# Side-chain swaps in a minibinder against a bdelloid helicase protein

The target is a DEAD-box helicase OB fold domain-containing protein from Bdelloidea, possibly a single domain of it.

Target sequence: MVDRLAKRIEGPVVVNGHKANNAYQTLLLEEPVFIHPSSVLVNDLPTFICYQELHETTRIFIKDICGIQMDWIVQLNPHLCSFGPIEDEPCPRYDEIQDKMVCHRKATIGQRVSWSLGPSIETVFPLDTIDRFRWFGKYFLDGIICPRLLQFHPALLCSSNAMVKSWASLMERTQKFLNALVAKQIDNRTQLIEIWSAEPQYLLDIYCTWLPESLHTQVRSVWPPIPK

Starting minibinder: SKKWFHKMIIAFFKMFAKAQKSKDDDKKKKRKILKKFRRIIKKLIKKYKGKDPEVVQVLKAALRIVKRLEKKIKRKS

Every structure and change in binding described here is predicted, not measured.

## K3I and A17Q

Both swaps sit in the binder's first helix, where K3 makes a backbone hydrogen bond to target Q52 and A17 grazes target W72. Once K3I and A17Q are in the sequence, predicted affinity is lower. The variant cannot be placed reliably, so neither swap can be singled out. The starting design remains the current lead.

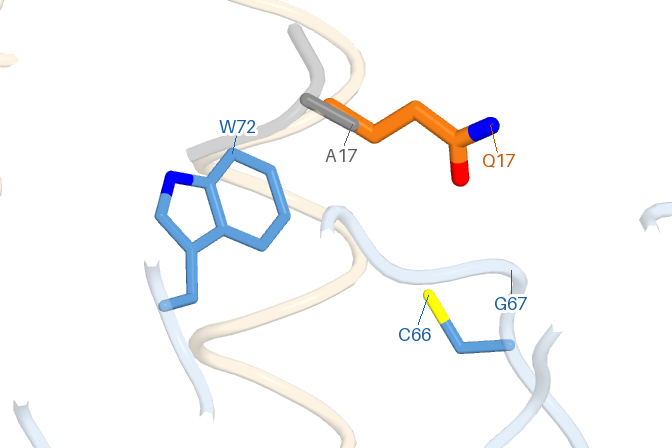
A17Q near target C66, G67 and W72, with the old side chain gray, the new one orange and target residues blue. Throughout, dashed lines are the polar contacts of just the one model drawn; the discussion ignores those that don't recur across predictions.

## K14A

Binder K14, also in helix 1, rests against target C66. Against the current lead, K14A is computed to be far weaker. No dependable binding mode emerges. Alanine probably removes useful packing by lysine's long aliphatic stem, though the lost charge may matter too.

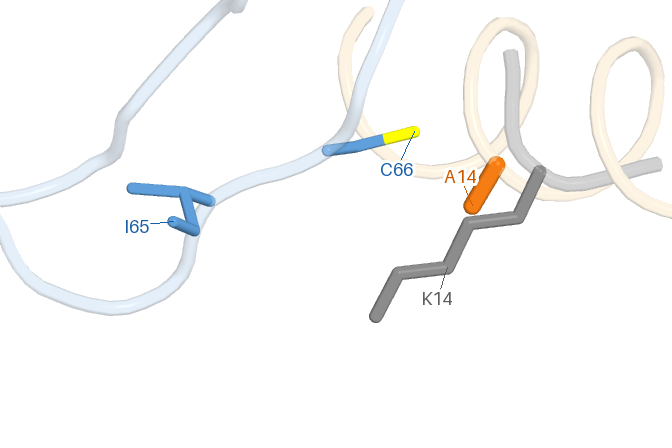
K14A beside target I65 and C66.

## F13Y, A62I and K71R

Binder F13 fills a hydrophobic pocket lined by target V2, C50, I68, W72, I73 and L76. In helix 3, A62 brushes target L76 and K71 forms a salt bridge with target E96. Modeled together, the swaps appear to impair binding severely, leaving the complex ill-defined. Burying a tyrosine hydroxyl in that pocket could be costly, but the other swaps may contribute.

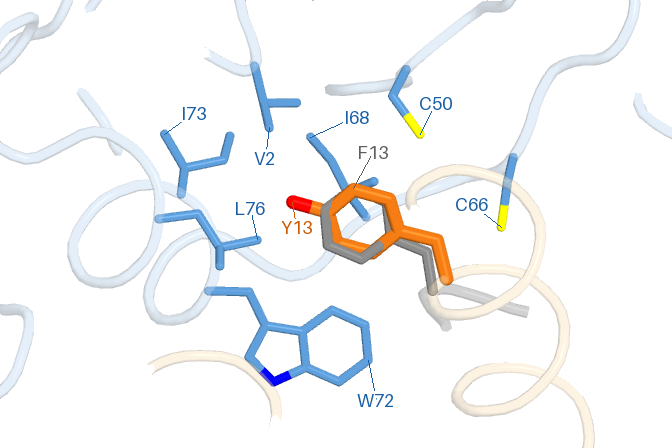
F13Y among target V2, C50, C66, I68, W72, I73 and L76.

## I10Y, K60Y and R64S

Binder I10 lies against target Y51, Q52 and D64. On helix 3, K60 has no lasting partner, while R64 leans on target I97 and Q98. These swaps yield what is predicted to be a tighter binder, which becomes the current lead.

The binder shifts on the target. Y10 packs against C50, Q52 and D64 and hydrogen bonds to D64, including its backbone. S64 keeps arginine's neighbors and adds a hydrogen bond to target D95, while Y60 only skims I97 and Q98. The new polar contacts plausibly help, though the credit cannot be divided.

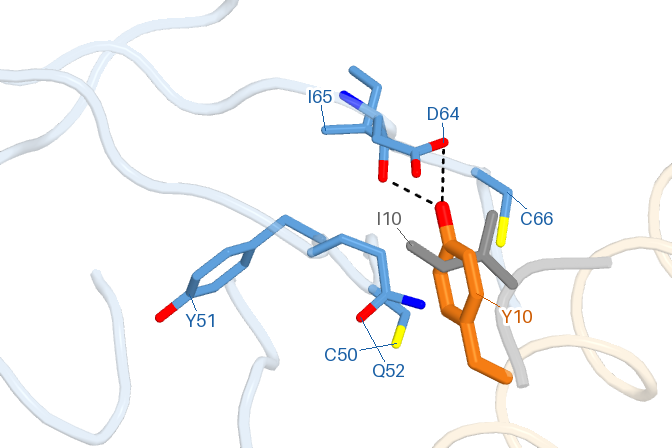
I10Y with target C50, Y51, Q52, D64, I65 and C66.

## F13W and L63Y

Binder F13 still occupies the pocket, now without touching V2, and L63 on helix 3 meets target I97. With F13W and L63Y present, the binder's hold is expected to loosen sharply. The model finds no convincing arrangement. Both side chains grow, so crowding at either site is a reasonable guess.

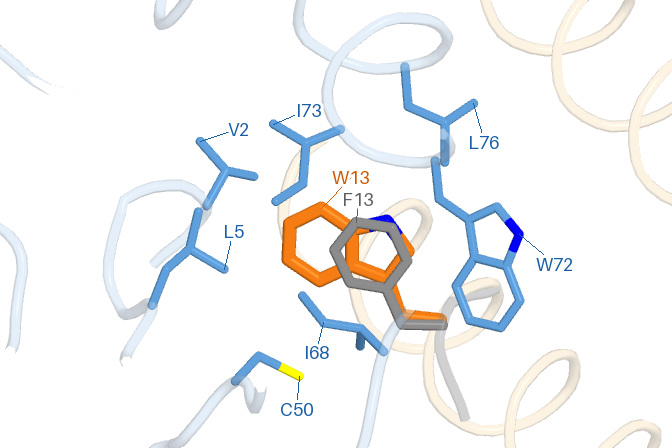
F13W among target V2, L5, C50, I68, W72, I73 and L76.

## Y10S and A61I

Binder Y10 supplies packing and the hydrogen bonds to target D64, while A61 on helix 3 lightly touches target Q75, L76 and Q98. This variant shows much poorer predicted binding, and its placement is uncertain. Serine keeps a hydroxyl but lacks the ring's reach and surface, and isoleucine may be too bulky at 61.

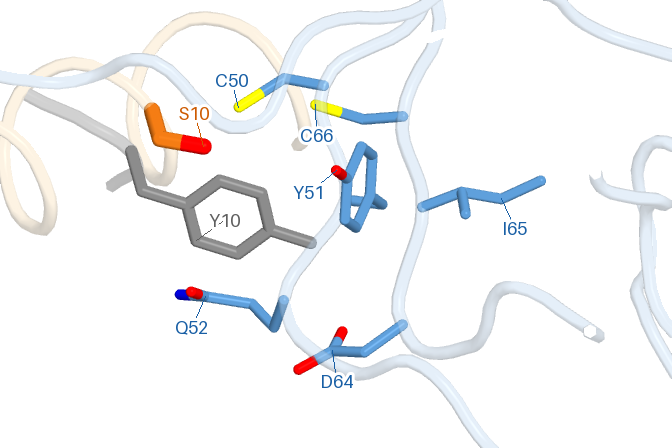
Y10S laid onto the earlier design's pose, near target C50, Y51, Q52, D64, I65 and C66.

## Y10Q, Y60F and L63N

Binder Y10 sits against target C50, Q52 and D64, Y60 at the edge of I97 and Q98, and L63 against I97. Once these swaps are in, computed affinity is far lower, with no trustworthy complex to inspect. Glutamine can hydrogen bond but offers no ring, consistent with a need for tyrosine's packing. Polar asparagine beside I97 could also hurt.

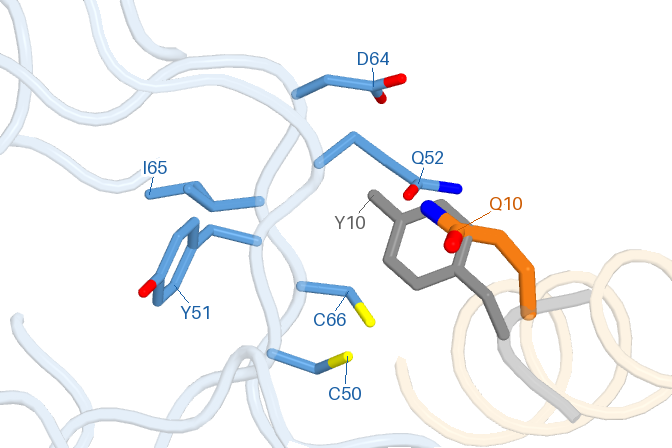
Y10Q laid onto the earlier design's pose, near target C50, Y51, Q52, D64, I65 and C66.

## L63I and I65V

Binder L63 contacts target I97, and binder I65 covers target W72, Q75 and L76. Compared with the current lead, the pair is predicted to be about equivalent, and it is not kept.

I63 hardly reaches I97 and V65 gives up L76. Binder I9 and A17 pick up L76 and W72, while hydrogen bonds from binder Q20 and S64 disappear. Gains and losses seem to cancel.

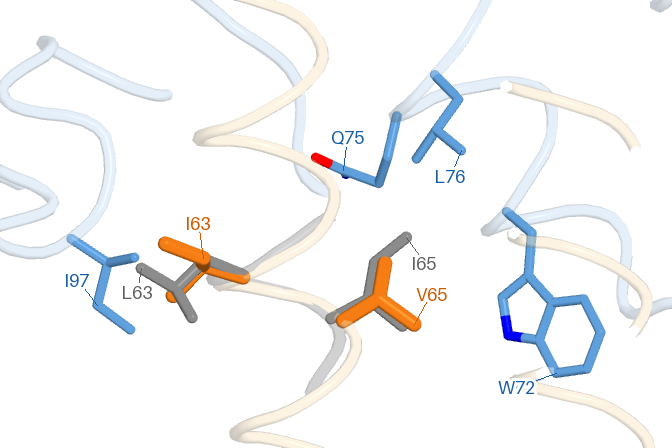
I65V and L63I with target W72, Q75, L76 and I97.

## I9A, F13L and I65Q

Binder I9 in helix 1 touches target V2, F13 fills the pocket, and I65 lies across W72, Q75 and L76. In the model, these swaps appear to impair binding greatly, and the binder has no well-defined seat. Each removes hydrophobic surface, but this variant cannot say which loss matters.

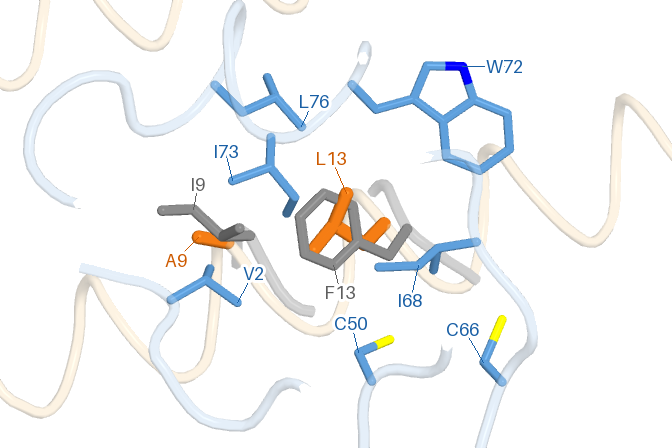
F13L and I9A with target V2, C50, C66, I68, W72, I73 and L76.

## F13L

Here only binder F13 changes, in its pocket of target C50, I68, W72, I73 and L76. F13L yields a tighter binder in the prediction and becomes the current lead.

Leucine keeps those neighbors except L76, and binder Q20 loses its hydrogen bond to target Q69, so added contacts do not explain the gain. A smaller, flexible hydrophobe may simply fit better, which would agree with the tyrosine and tryptophan variants. The preceding loss now points to I9A, I65Q or the combination.

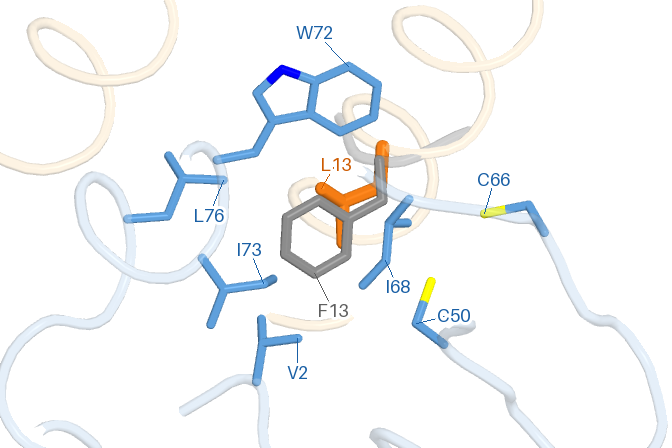
F13L among target V2, C50, C66, I68, W72, I73 and L76.

## K21F and I65V

Binder K21 in helix 1 has no persistent target contact, and I65 covers W72, Q75 and L76. With both swaps present, the modeled grip stays about the same, so the current lead stands.

F21 spreads over target G67, I68, Q69 and W72, but V65 again misses L76. Binder R68 trades its links to target D71 and Q75 for a salt bridge with E122, near the like-charged R93. Those changes may offset the added packing.

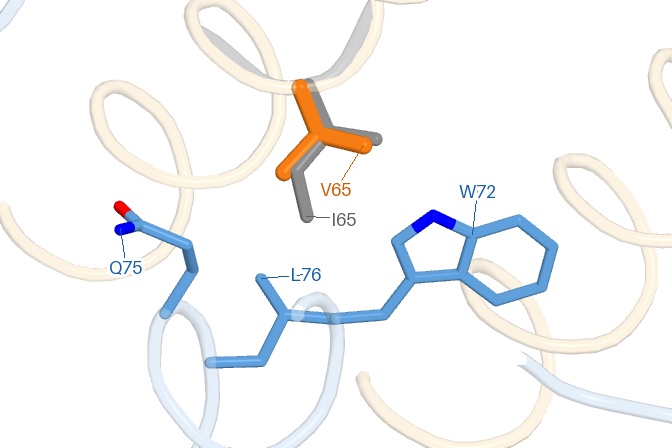
I65V with target W72, Q75 and L76.

## K14R and Q20A

In helix 1, K14 now pairs with target D64 as well as touching C66, and Q20 lies against target Q69 and W72. The variant shows better computed binding and takes over as the current lead.

R14 keeps C66 without the salt bridge, A20 keeps only W72, and binder Y10 gains a hydrogen bond to the backbone of target D3. That bond may contribute, but neither swap is isolated. Alongside K14A, this suggests that length matters more at 14 than pairing with D64.

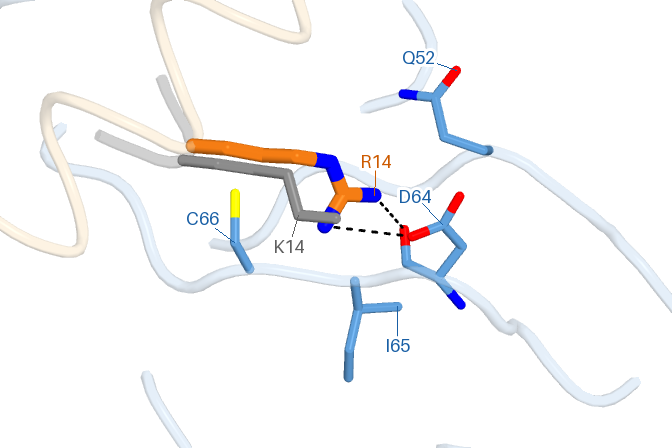
K14R with target Q52, D64, I65 and C66.

## H6D and K67V

Binder H6 in helix 1 hydrogen bonds to the backbone of target M1 and touches M1 and V2. K67 in helix 3 lies against target I97. Once both swaps are in, affinity is predicted to be higher, and this becomes the current lead.

The contacts are unchanged and do not account for the improvement. Valine may suit the nonpolar I97, or this lysine-rich binder may benefit from less positive charge.

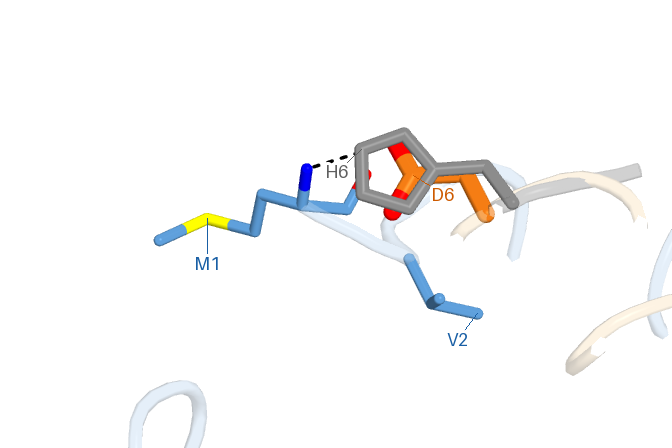
H6D beside target M1 and V2.

## L63I and I65Q

Binder L63 meets target I97, and I65 still spans W72, Q75 and L76. Against the current lead, this variant is modeled as weaker and is set aside.

I63 keeps I97, but Q65 retains only W72, and binder R68 loses its salt bridge to target D71, although helix 1 gains some packing. Since L63I was tolerated alongside valine at 65, the likelier cause is a polar amide on a largely hydrophobic patch.

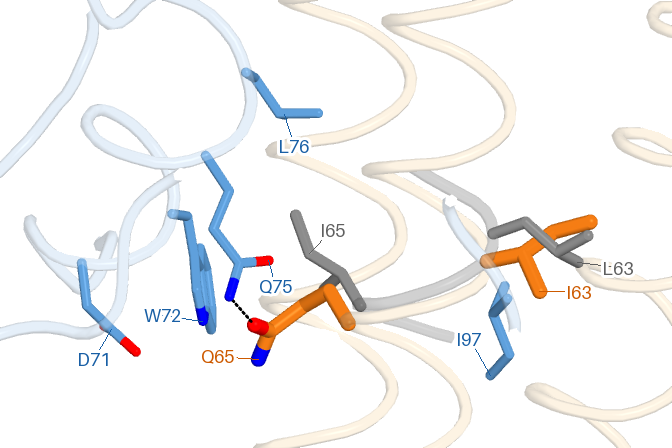
I65Q and L63I with target D71, W72, Q75, L76 and I97.

## A20R, V58F and L63F

Binder A20 touches target W72, while in helix 3 V58 grazes target L76 and L63 contacts I97. Modeled together, these swaps appear to weaken binding greatly.

R20 hydrogen bonds to target Q69, F58 reaches L76 and F63 keeps I97. However, binder I9 loses L76 and S64 loses its hydrogen bond to D95. The extra bulk may disturb the seating of both helices, despite the local gains.

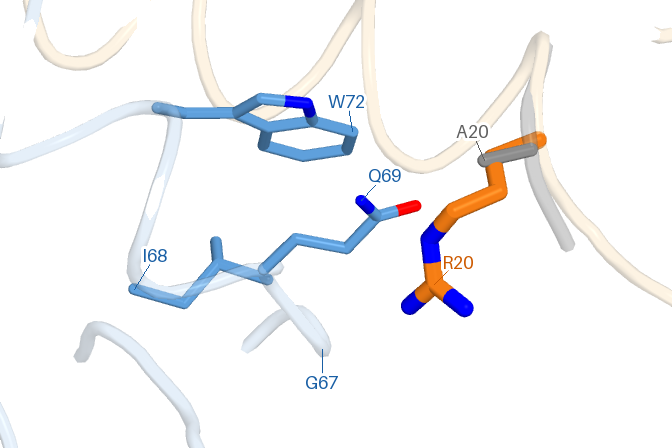
A20R with target G67, I68, Q69 and W72.

## K29R

Binder K29 sits in helix 2 without a regular target partner. K29R yields a binder predicted to be roughly equivalent to the current lead, and it is not adopted. Arginine also finds no partner, as expected away from the interface. Binder D6 and I9 lose contact with V2 and L76, respectively, at no evident cost.

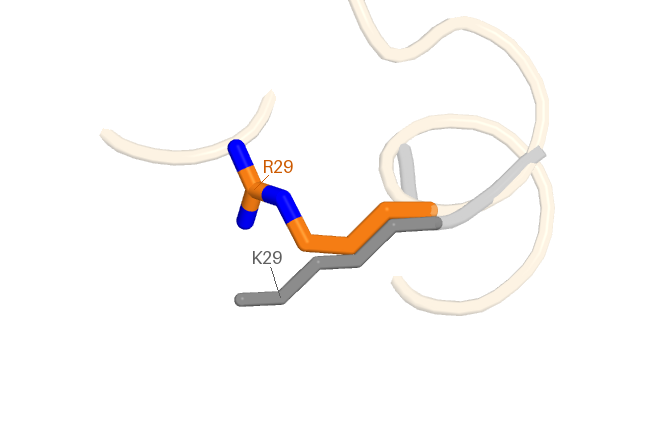
K29R, with no target residue close enough to draw.

## What the target favors

The best design carries H6D, I10Y, F13L, K14R, Q20A, K60Y, R64S and K67V. Its modeled interface is well defined, and it is predicted to bind far better than the start.

Final sequence: SKKWFDKMIYAFLRMFAKAAKSKDDDKKKKRKILKKFRRIIKKLIKKYKGKDPEVVQVLYAALSIVVRLEKKIKRKS

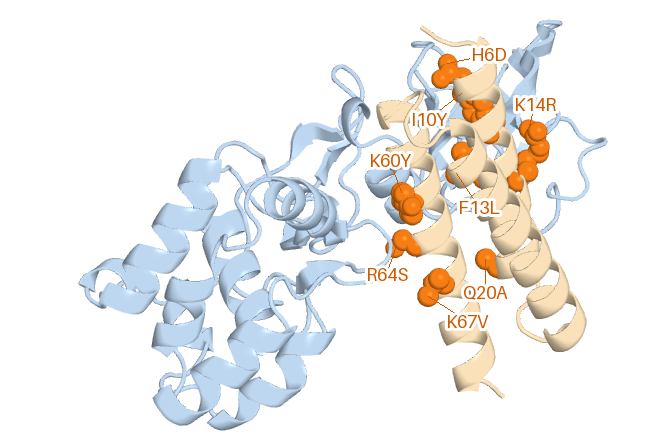
The final complex, with the target pale blue, the binder pale orange and side chains that differ from the start as orange spheres.

On binder helix 1, the predictions favor leucine at 13 in the pocket of target C50, I68, W72 and I73, and a long, basic side chain at 14 against C66. They favor tyrosine at 10, which ends up packing against target V2, R4, C50 and Q52 and hydrogen bonding to D3 and R4. Binder D6 and I9 hold the target's N-terminus, while F16 and A20 flank W72.

On helix 3, they favor isoleucine or valine at 65 over target W72 and Q75, and modest aliphatic residues at 63 and 67 against I97. Binder S64 hydrogen bonds to target Q75 and D95, and R68 engages D71 and Q75.

The predictions argue against alanine at 14 and, from combined swaps only, against larger aromatics at 13, losing the ring at 10, glutamine at 65 and added bulk around 58 to 63.